Nanobody mutations and their predicted effects on binding to TsaB

The starting design is a 124-residue nanobody with no reliably modelled position on its target, the tRNA threonylcarbamoyladenosine biosynthesis protein TsaB from Gammaproteobacteria. All structures and binding outcomes here are computed, not measured.

Target sequence: MSEPKLLAIDSATEYCSVAYSDGEQLVFRGQEAPRQHADLLLPFVQQVLAEAGSSLAELDAIIVGRGPGSFTGVRIAAGIAQGLAFSQRIPLVGVSSLQAMAQQAWRLGQVSQVLAAIDARMGEVYAGTYQVENGLMVAQHAEVVCAPNTIVTALDMAGNMAGNTAANVAAKKEQRSEWYGVGTGFVTYAAELAEALANVGATVVATHAEATVHFPHAIDMLALGRDAFLRGQAVPASEFELHYVRNEVTWQKLPGRG

Starting nanobody: EVQLLESGGGEVQPGGSLRLSCAASGFTIRDYAMSWYRQAPGKQREWVSTITPGGITGYAESVKGRFTISRDNAKNTLYLQMSSLRAEDTAVYYCATSQGTVVKFYDESFYDYWGQGTLVTVKP

The predicted pose of the binder on its target:
């Protein structure tokens, strides 16, 4: 049973990273690099593949951070992934930035229940809740964008629409829940998020010396994307769609050539 | 200063089990690839298992299904749970870490720091 040859690419946030694994090696590069995504991603891909002794033609899939996050950063990663995949007909797997941060918290601190929040600017956060199942973080509902002080209402609405009420039932039934907070939303809006959760009897812990997570990493996208690939969720590059939570732009096809 | 200290070796009957530990200091094990290697008398040191920072594991073919690598990040300790032990598993077991961004699991030249080893003897 051979492991798939996978390349993960992300630049949706301030941290730009690329990782490769095939079950016999791990090769990665990462750097916090605001406003440098276009200059770093493709060189990182070239370096990672060269160091692994692998090539585009050998890849079984490319895993790409599909956001939410920086509009420009998400499009750069998607464009590079589509360009690399096109000539070799390599399928793509999109992985959520919020889910990847939750996965990182599981890797670093083995926390099982995560509230992920990215500073979305304009007084809002992108947010979602995740619970680990068999070592992988599972989204409890669709991602939301909201003001920090309305987080509970937004999460409740998303949970009801998804038919999944595990996290929302706990909050609504006054059950006490403790979430581990990840992402830049907990840097910018820590007090507001904590207060909103406390009003419904929930708590959040966002600072931990060994497991504080601000940005996603391609290593965690490899773990999530590997599972998605094995479940048949990879798509042709021409069918890959970015997910935009804000401004009701939910689906946008990228040019097939640059 | 990086240090790795293996323990848990000893004598065991065929089919038995042992759990090896590797206590790490001077770095945080969750951030790096951590591996077990072993060396039988008169043989080259060989790869046994690796766990990556992302939790992806790899195993040498000879130990798949019998050995499990794991770690306890709170104790900064790597483990190897060995079961269904056989005579050919007799060896000194070493813990190693790679602090680079490239790790080829089965190639010992990618590992920067090594422990002193712990002896496992599987009696006939």
């Amino acid at each position: 049973m051979s492991e798939p040859k996978l390349l993960a690419i992300d630049s949706a946030t301030e941290y730009c990273s690329v990782a490769y694994s095939d079950g016999e090696q791990l090769v990665f590069r990462g750097q916090e690099a605001p406003r440098q995504h276009a200059d770093l991603l493709l060189p990182f891909v070239q370096q990672v593949l060269a160091e692994a002794g692998s090539s585009l033609a050998e890849l079984d899939a490319i895993i790409v951070g599909r956001g939410p996050g920086s509009f420009t950063g998400v499009r750069i990663a998607a464009g590079i992934a589509q360009g690399l995949a096109f000539s070799q007909r390599i399928p793509l797997v999109g992985v959520s930035s919020l889910q990847a941060m939750a996965q990182q918290a599981w890797r670093l601190g083995q926390v099982s229940q995560v509230l992920a929040a990215i500073d979305a600017r304009m007084g809002e956060v992108y947010a979602g809740t995740y619970q680990v199942e068999n070592g992988l973080m599972v989204a409890q509902h669709a991602e939301v964008v909201c003001a920090p002080n309305t987080i509970v209402t937004a999460l409740d609405m998303a949970g009801n629409m998804a038919g999944n009420t595990a996290a929302n039932v706990a909050a609504k039934k006054e059950q006490r829940s403790e979430w581990y907070g990840v992402g830049t939303g907990f840097v910018t809006y820590a007090a507001e998020l904590a207060e909103a959760l406390a009003n419904v009897g929930a708590t959040v812990v966002a600072t931990h010396a060994e497991a504080t997570v601000h940005f996603p990493h391609a290593i965690d996208m490899l773990a999530l994307g590997r599972d998605a690939f094995l479940r048949g969720q990879a798509v042709p590059a021409s069918e890959f769609e970015l997910h935009y939570v804000r401004n009701e732009v939910t689906w946008q096809k990228l040019p097939g050539r640059g | 200063e990086v240090q790795l200290l293996e323990s848990g070796g000893g004598e065991v009957q065929p089919g038995g089990s042992l759990r090896l530990s590797c206590a790490a200091s001077g770095f945080t094990i969750r951030d790096y690839a951590m591996s077990w290697y072993r060396q039988a008398p008169g043989k080259q040191r060989e790869w046994v298992s690796t766990i990556t920072p992302g939790g992806i594991t790899g195993y040498a073919e000879s130990v798949k299904g019998r050995f499990t690598i794991s770690r306890d990040n709170a104790k900064n300790t790597l483990y190897l749970q060995m079961s269904s032990l056989r005579a050919e598993d007799t060896a000194v077991y070493y813990c190693a870490t790679s602090q680079g961004t490239v790790v080829k699991f089965y190639d010992e030249s990618f590992y920067d720091y090594w422990g002193q080893g712990t002896l496992v003897t599987v009696k006939p």

Residues are numbered sequentially along each chain, not by an antibody scheme. Each mutant is made from the best design so far and compared with it.

Lys104Leu replaces a charged residue in the binder's CDR3 loop with a hydrophobic one. The lysine's partners are unknown. If the mutation goes ahead, the starting design is predicted to remain the better binder. The mutant cannot be placed reliably either, so contacts offer no explanation.

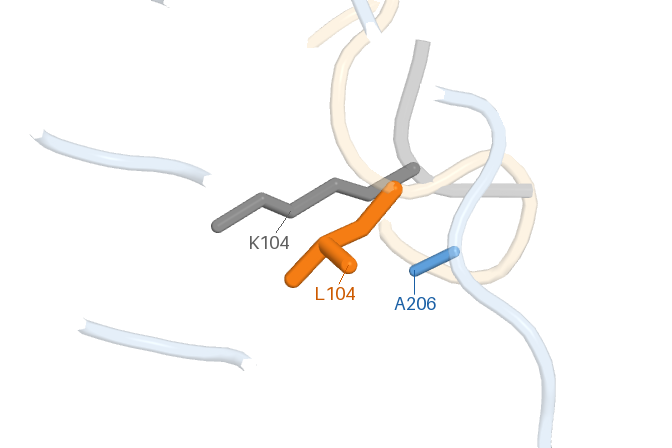
Lys104Leu near target Ala206, with the old binder laid onto the new pose, the old side chain gray, the new one orange and the target blue. Dashes in these pictures mark polar contacts in a single prediction; the discussion ignores those that don't recur across predictions.

Val102Tyr and Tyr106Lys together enlarge one CDR3 side chain and put a charge on another, neither with known contacts. Given both mutations, the mutant is expected to fall short of the starting design. Its placement is uncertain, and neither change can be blamed alone.

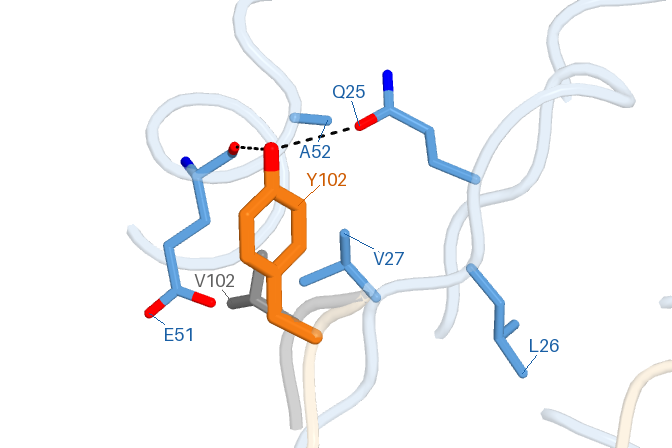
Val102Tyr with target Gln25, Leu26, Val27, Glu51 and Ala52.

Ile56Thr makes a CDR2 residue, whose partners are also unknown, smaller and more polar. Predicted affinity declines from the starting design. Losing hydrophobic surface could be the cause, but there is no dependable structure to check this against.

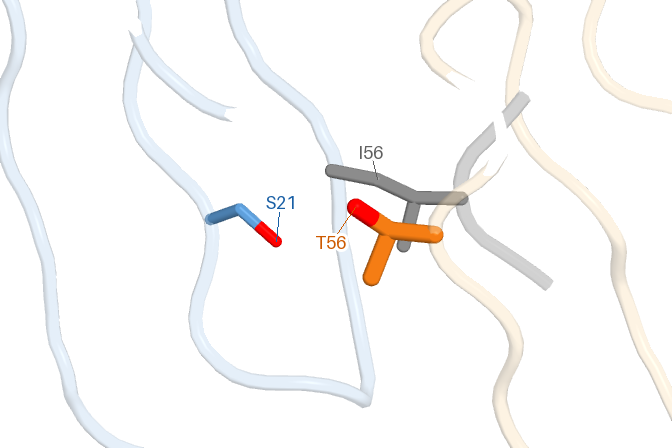
Ile56Thr with target Ser21.

Phe105Leu keeps a CDR3 position hydrophobic but removes its ring. With this change, the model leaves the starting design as the stronger binder. The ring's size or flat shape may matter, although neither side chain can be assigned contacts.

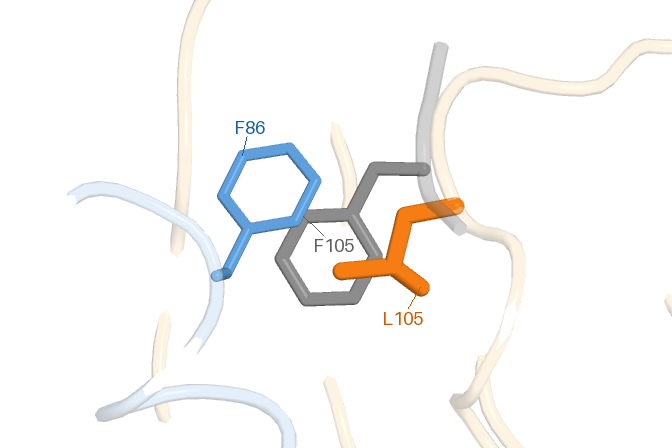
Phe105Leu near target Phe86, with the old binder laid onto the new pose.

Tyr106Phe removes only the hydroxyl from the neighboring CDR3 residue. The mutant is expected to equal the starting design, which is retained. How it sits is unresolved, but the tie suggests that the hydroxyl contributes little.

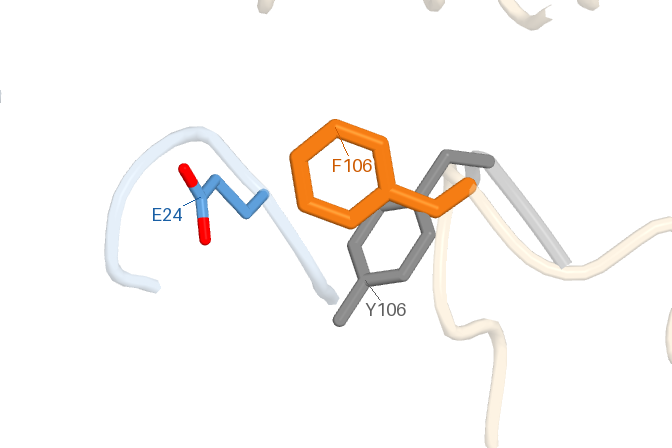
Tyr106Phe with target Glu24.

Thr52Ser, in CDR2, keeps a hydroxyl and removes a methyl group. Computed affinity falls below that of the starting design. The methyl may provide packing or steady the loop, possibilities that these uncertain models cannot distinguish.

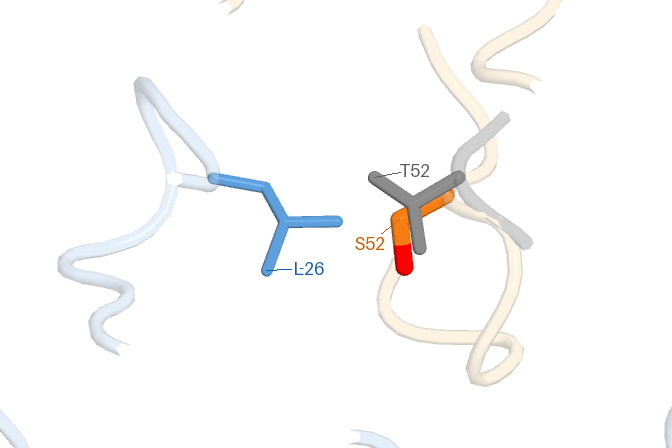
Thr52Ser with target Leu26.

Thr101Tyr puts a large aromatic side chain in place of a small polar one in CDR3. If it is made, the starting design is predicted to stay ahead. The position may have little room, though with no trustworthy placement this is conjecture.

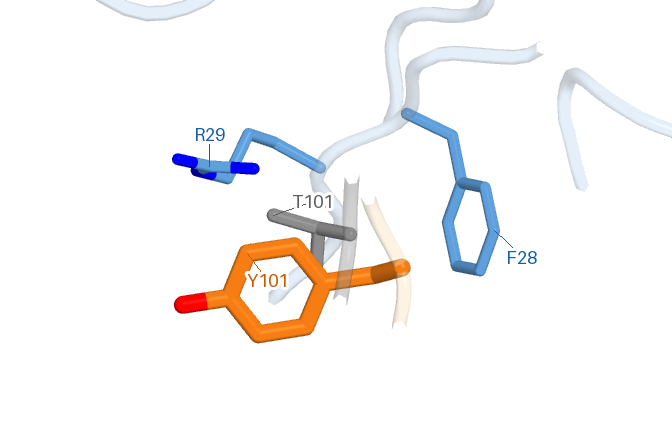
Thr101Tyr with target Phe28 and Arg29.

Ile56Leu keeps the size and hydrophobicity of this CDR2 residue but moves its branch point one carbon outward. The mutant is expected to surpass the starting design in binding, and it becomes the best design so far. The nanobody now has a well-defined position, with Leu56 against Leu222, Ala223 and Arg226 on a target helix. The first two and the arginine's aliphatic stem offer a nonpolar surface. Leucine probably fits it better than isoleucine or the more polar threonine, both of which branch next to the backbone.

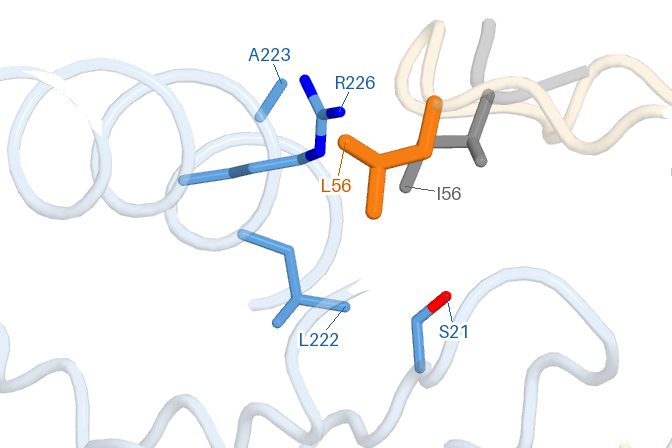
Ile56Leu with target Ser21, Leu222, Ala223 and Arg226.

With Leu56 carried forward, Arg30Tyr changes a CDR1 arginine that lies against target Leu108 and Glu210 and hydrogen-bonds to the Glu210 backbone. Predicted affinity shows a large improvement, making this the best design so far. Tyr30 rests on target Arg107 and Leu108 and hydrogen-bonds to the Leu108 backbone. A rigid ring with a polar tip plausibly suits this helix end better than a flexible, positively charged chain near target Arg107.

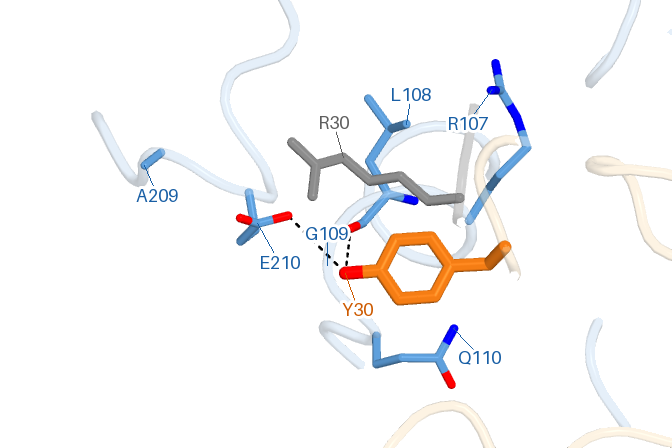
Arg30Tyr with target Arg107, Leu108, Gly109, Gln110, Ala209 and Glu210.

Tyr30Met exchanges that ring, with its contacts to target Arg107 and Leu108, for a flexible hydrophobic chain. If this goes ahead, the design with Tyr30 and Leu56 is predicted to remain the better binder. Met30 touches target Trp106, Arg107 and Gln110 but has neither the packing nor the hydrogen bond with Leu108. The new contacts apparently do not make up for that loss.

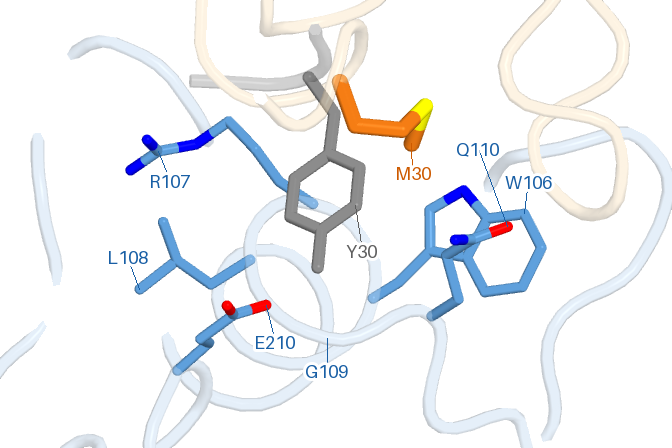
Tyr30Met with target Trp106, Arg107, Leu108, Gly109, Gln110 and Glu210.

Tyr59Lys places a positive charge at a CDR2 position that only grazes target Gly23. The mutant is expected to bind about as well as the best design so far, and it is not kept. Lys59 makes the same faint contact, while binder Val103 gains packing against target Leu26. Position 59 seems too peripheral for this exchange to matter much.

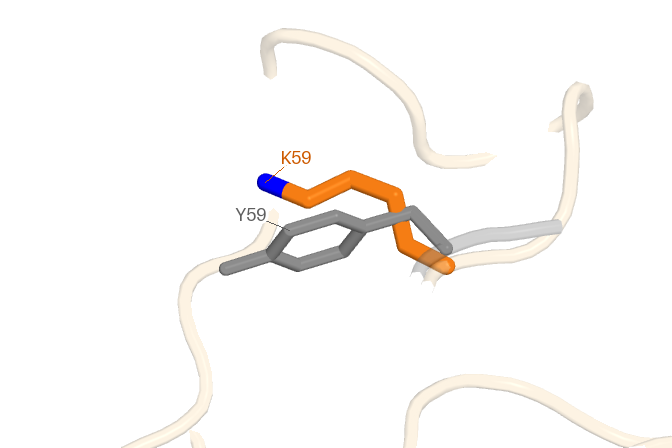
Tyr59Lys, with no target residue close enough to be drawn.

Gly58Tyr adds a large side chain to a CDR2 residue that just brushes target Gly23. Modelled affinity declines from the best design so far. Tyr58 contacts target Glu3 and Gly23 and hydrogen-bonds to Ser21. Binder Val103 and Lys104 gain packing with target Leu26 and Gln25, respectively, but Lys104 loses its hydrogen bond to the target Glu51 backbone. That loss, or the loss of glycine's backbone freedom, may outweigh the added contacts.

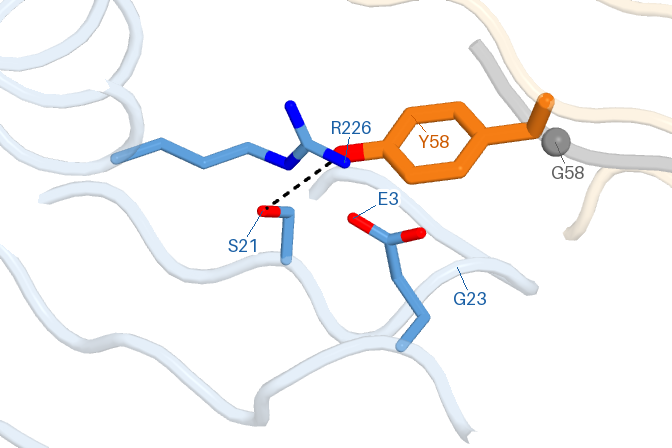
Gly58Tyr with target Glu3, Ser21, Gly23 and Arg226.

Pro53Arg and Tyr59Asp introduce opposite charges into CDR2, where the proline sits on target Leu26 and the tyrosine skims Gly23. With both in place, the best design so far is predicted to keep its lead. Arg53 reaches target Phe28 and Ile219 instead of Leu26, Asp59 stays marginal, and binder Phe105 also loses its contact with Leu26. Uncovering that hydrophobic residue is a plausible cost, but the effects of the two mutations cannot be separated.

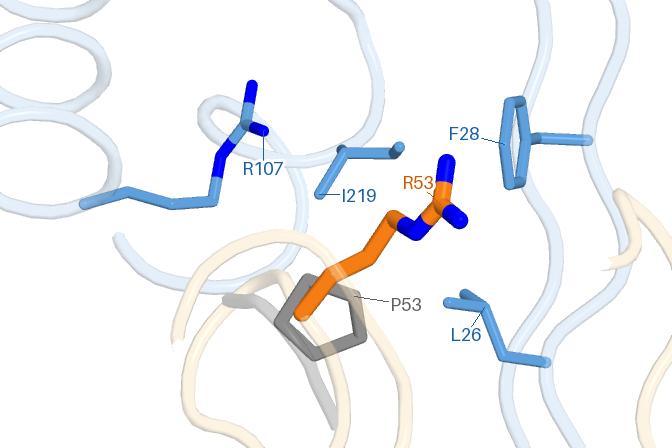
Pro53Arg with target Leu26, Phe28, Arg107 and Ile219.

Ile29Phe enlarges a CDR1 residue that has no lasting contact with the target, and the accompanying Tyr106Ser removes a CDR3 ring that leans on target Glu24. Given this pair, the mutant is expected to outperform the best design so far, and both mutations are kept. Neither new residue touches the target consistently. In the binder's framework, however, Asn73 gains a hydrogen bond to the target Arg107 backbone, and Ala74 meets target Gln110. The benefit may be indirect, through loop shape or a small shift of the nanobody, and neither mutation can take the credit alone.

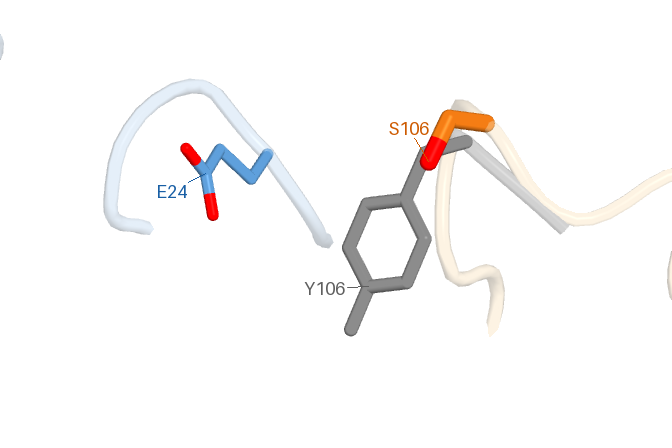
Tyr106Ser with target Glu24.

The best design overall carries Ile29Phe, Arg30Tyr, Ile56Leu and Tyr106Ser. It is predicted to bind far better than the starting design, and its interface is modelled with confidence.

Final nanobody: EVQLLESGGGEVQPGGSLRLSCAASGFTFYDYAMSWYRQAPGKQREWVSTITPGGLTGYAESVKGRFTISRDNAKNTLYLQMSSLRAEDTAVYYCATSQGTVVKFSDESFYDYWGQGTLVTVKP

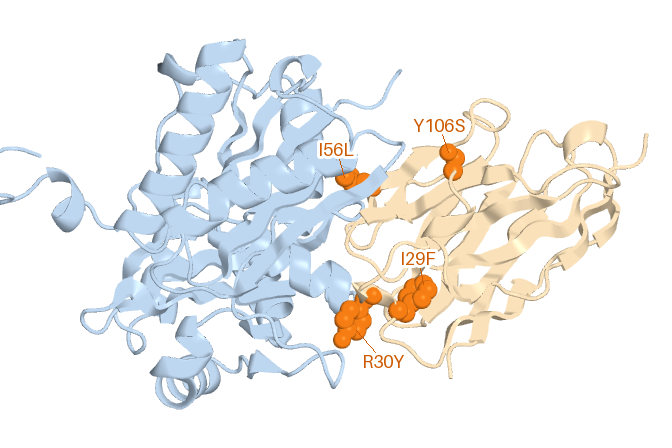
The whole final complex, with the target pale blue, the binder pale orange and the side chains that differ from the start as orange spheres.

Against this target, the predictions favor a binder whose CDR3 runs alongside the target strand around Leu26. Binder Thr101, Val103 and Phe105 form backbone-to-backbone hydrogen bonds with target Phe28, Leu26 and Glu24, respectively. The preferred side chains are a small polar threonine at 101, which hydrogen-bonds to target Arg29, a lysine at 104, which bonds to the target Glu51 backbone, and an aromatic ring at 105, lying along target Gly23 through Leu26. Binder Val102 adds packing against target Val27 and Glu51, while the compact Thr52 and Pro53 help cover target Leu26.

On the target's helices, the predictions favor leucine at binder position 56, against Leu222, Ala223 and Arg226, and tyrosine at 30, against Leu108, with framework Asn73 and Ala74 engaging target Gln110 nearby. Binder position 59 tolerates lysine, and 106 accepts phenylalanine or, alongside Phe29, serine. The models argue against bulky rings at 58 or 101, trimming 52 or 105, threonine at 56, leucine at 104, flexible chains at 30, and probably any change that draws the binder away from target Leu26.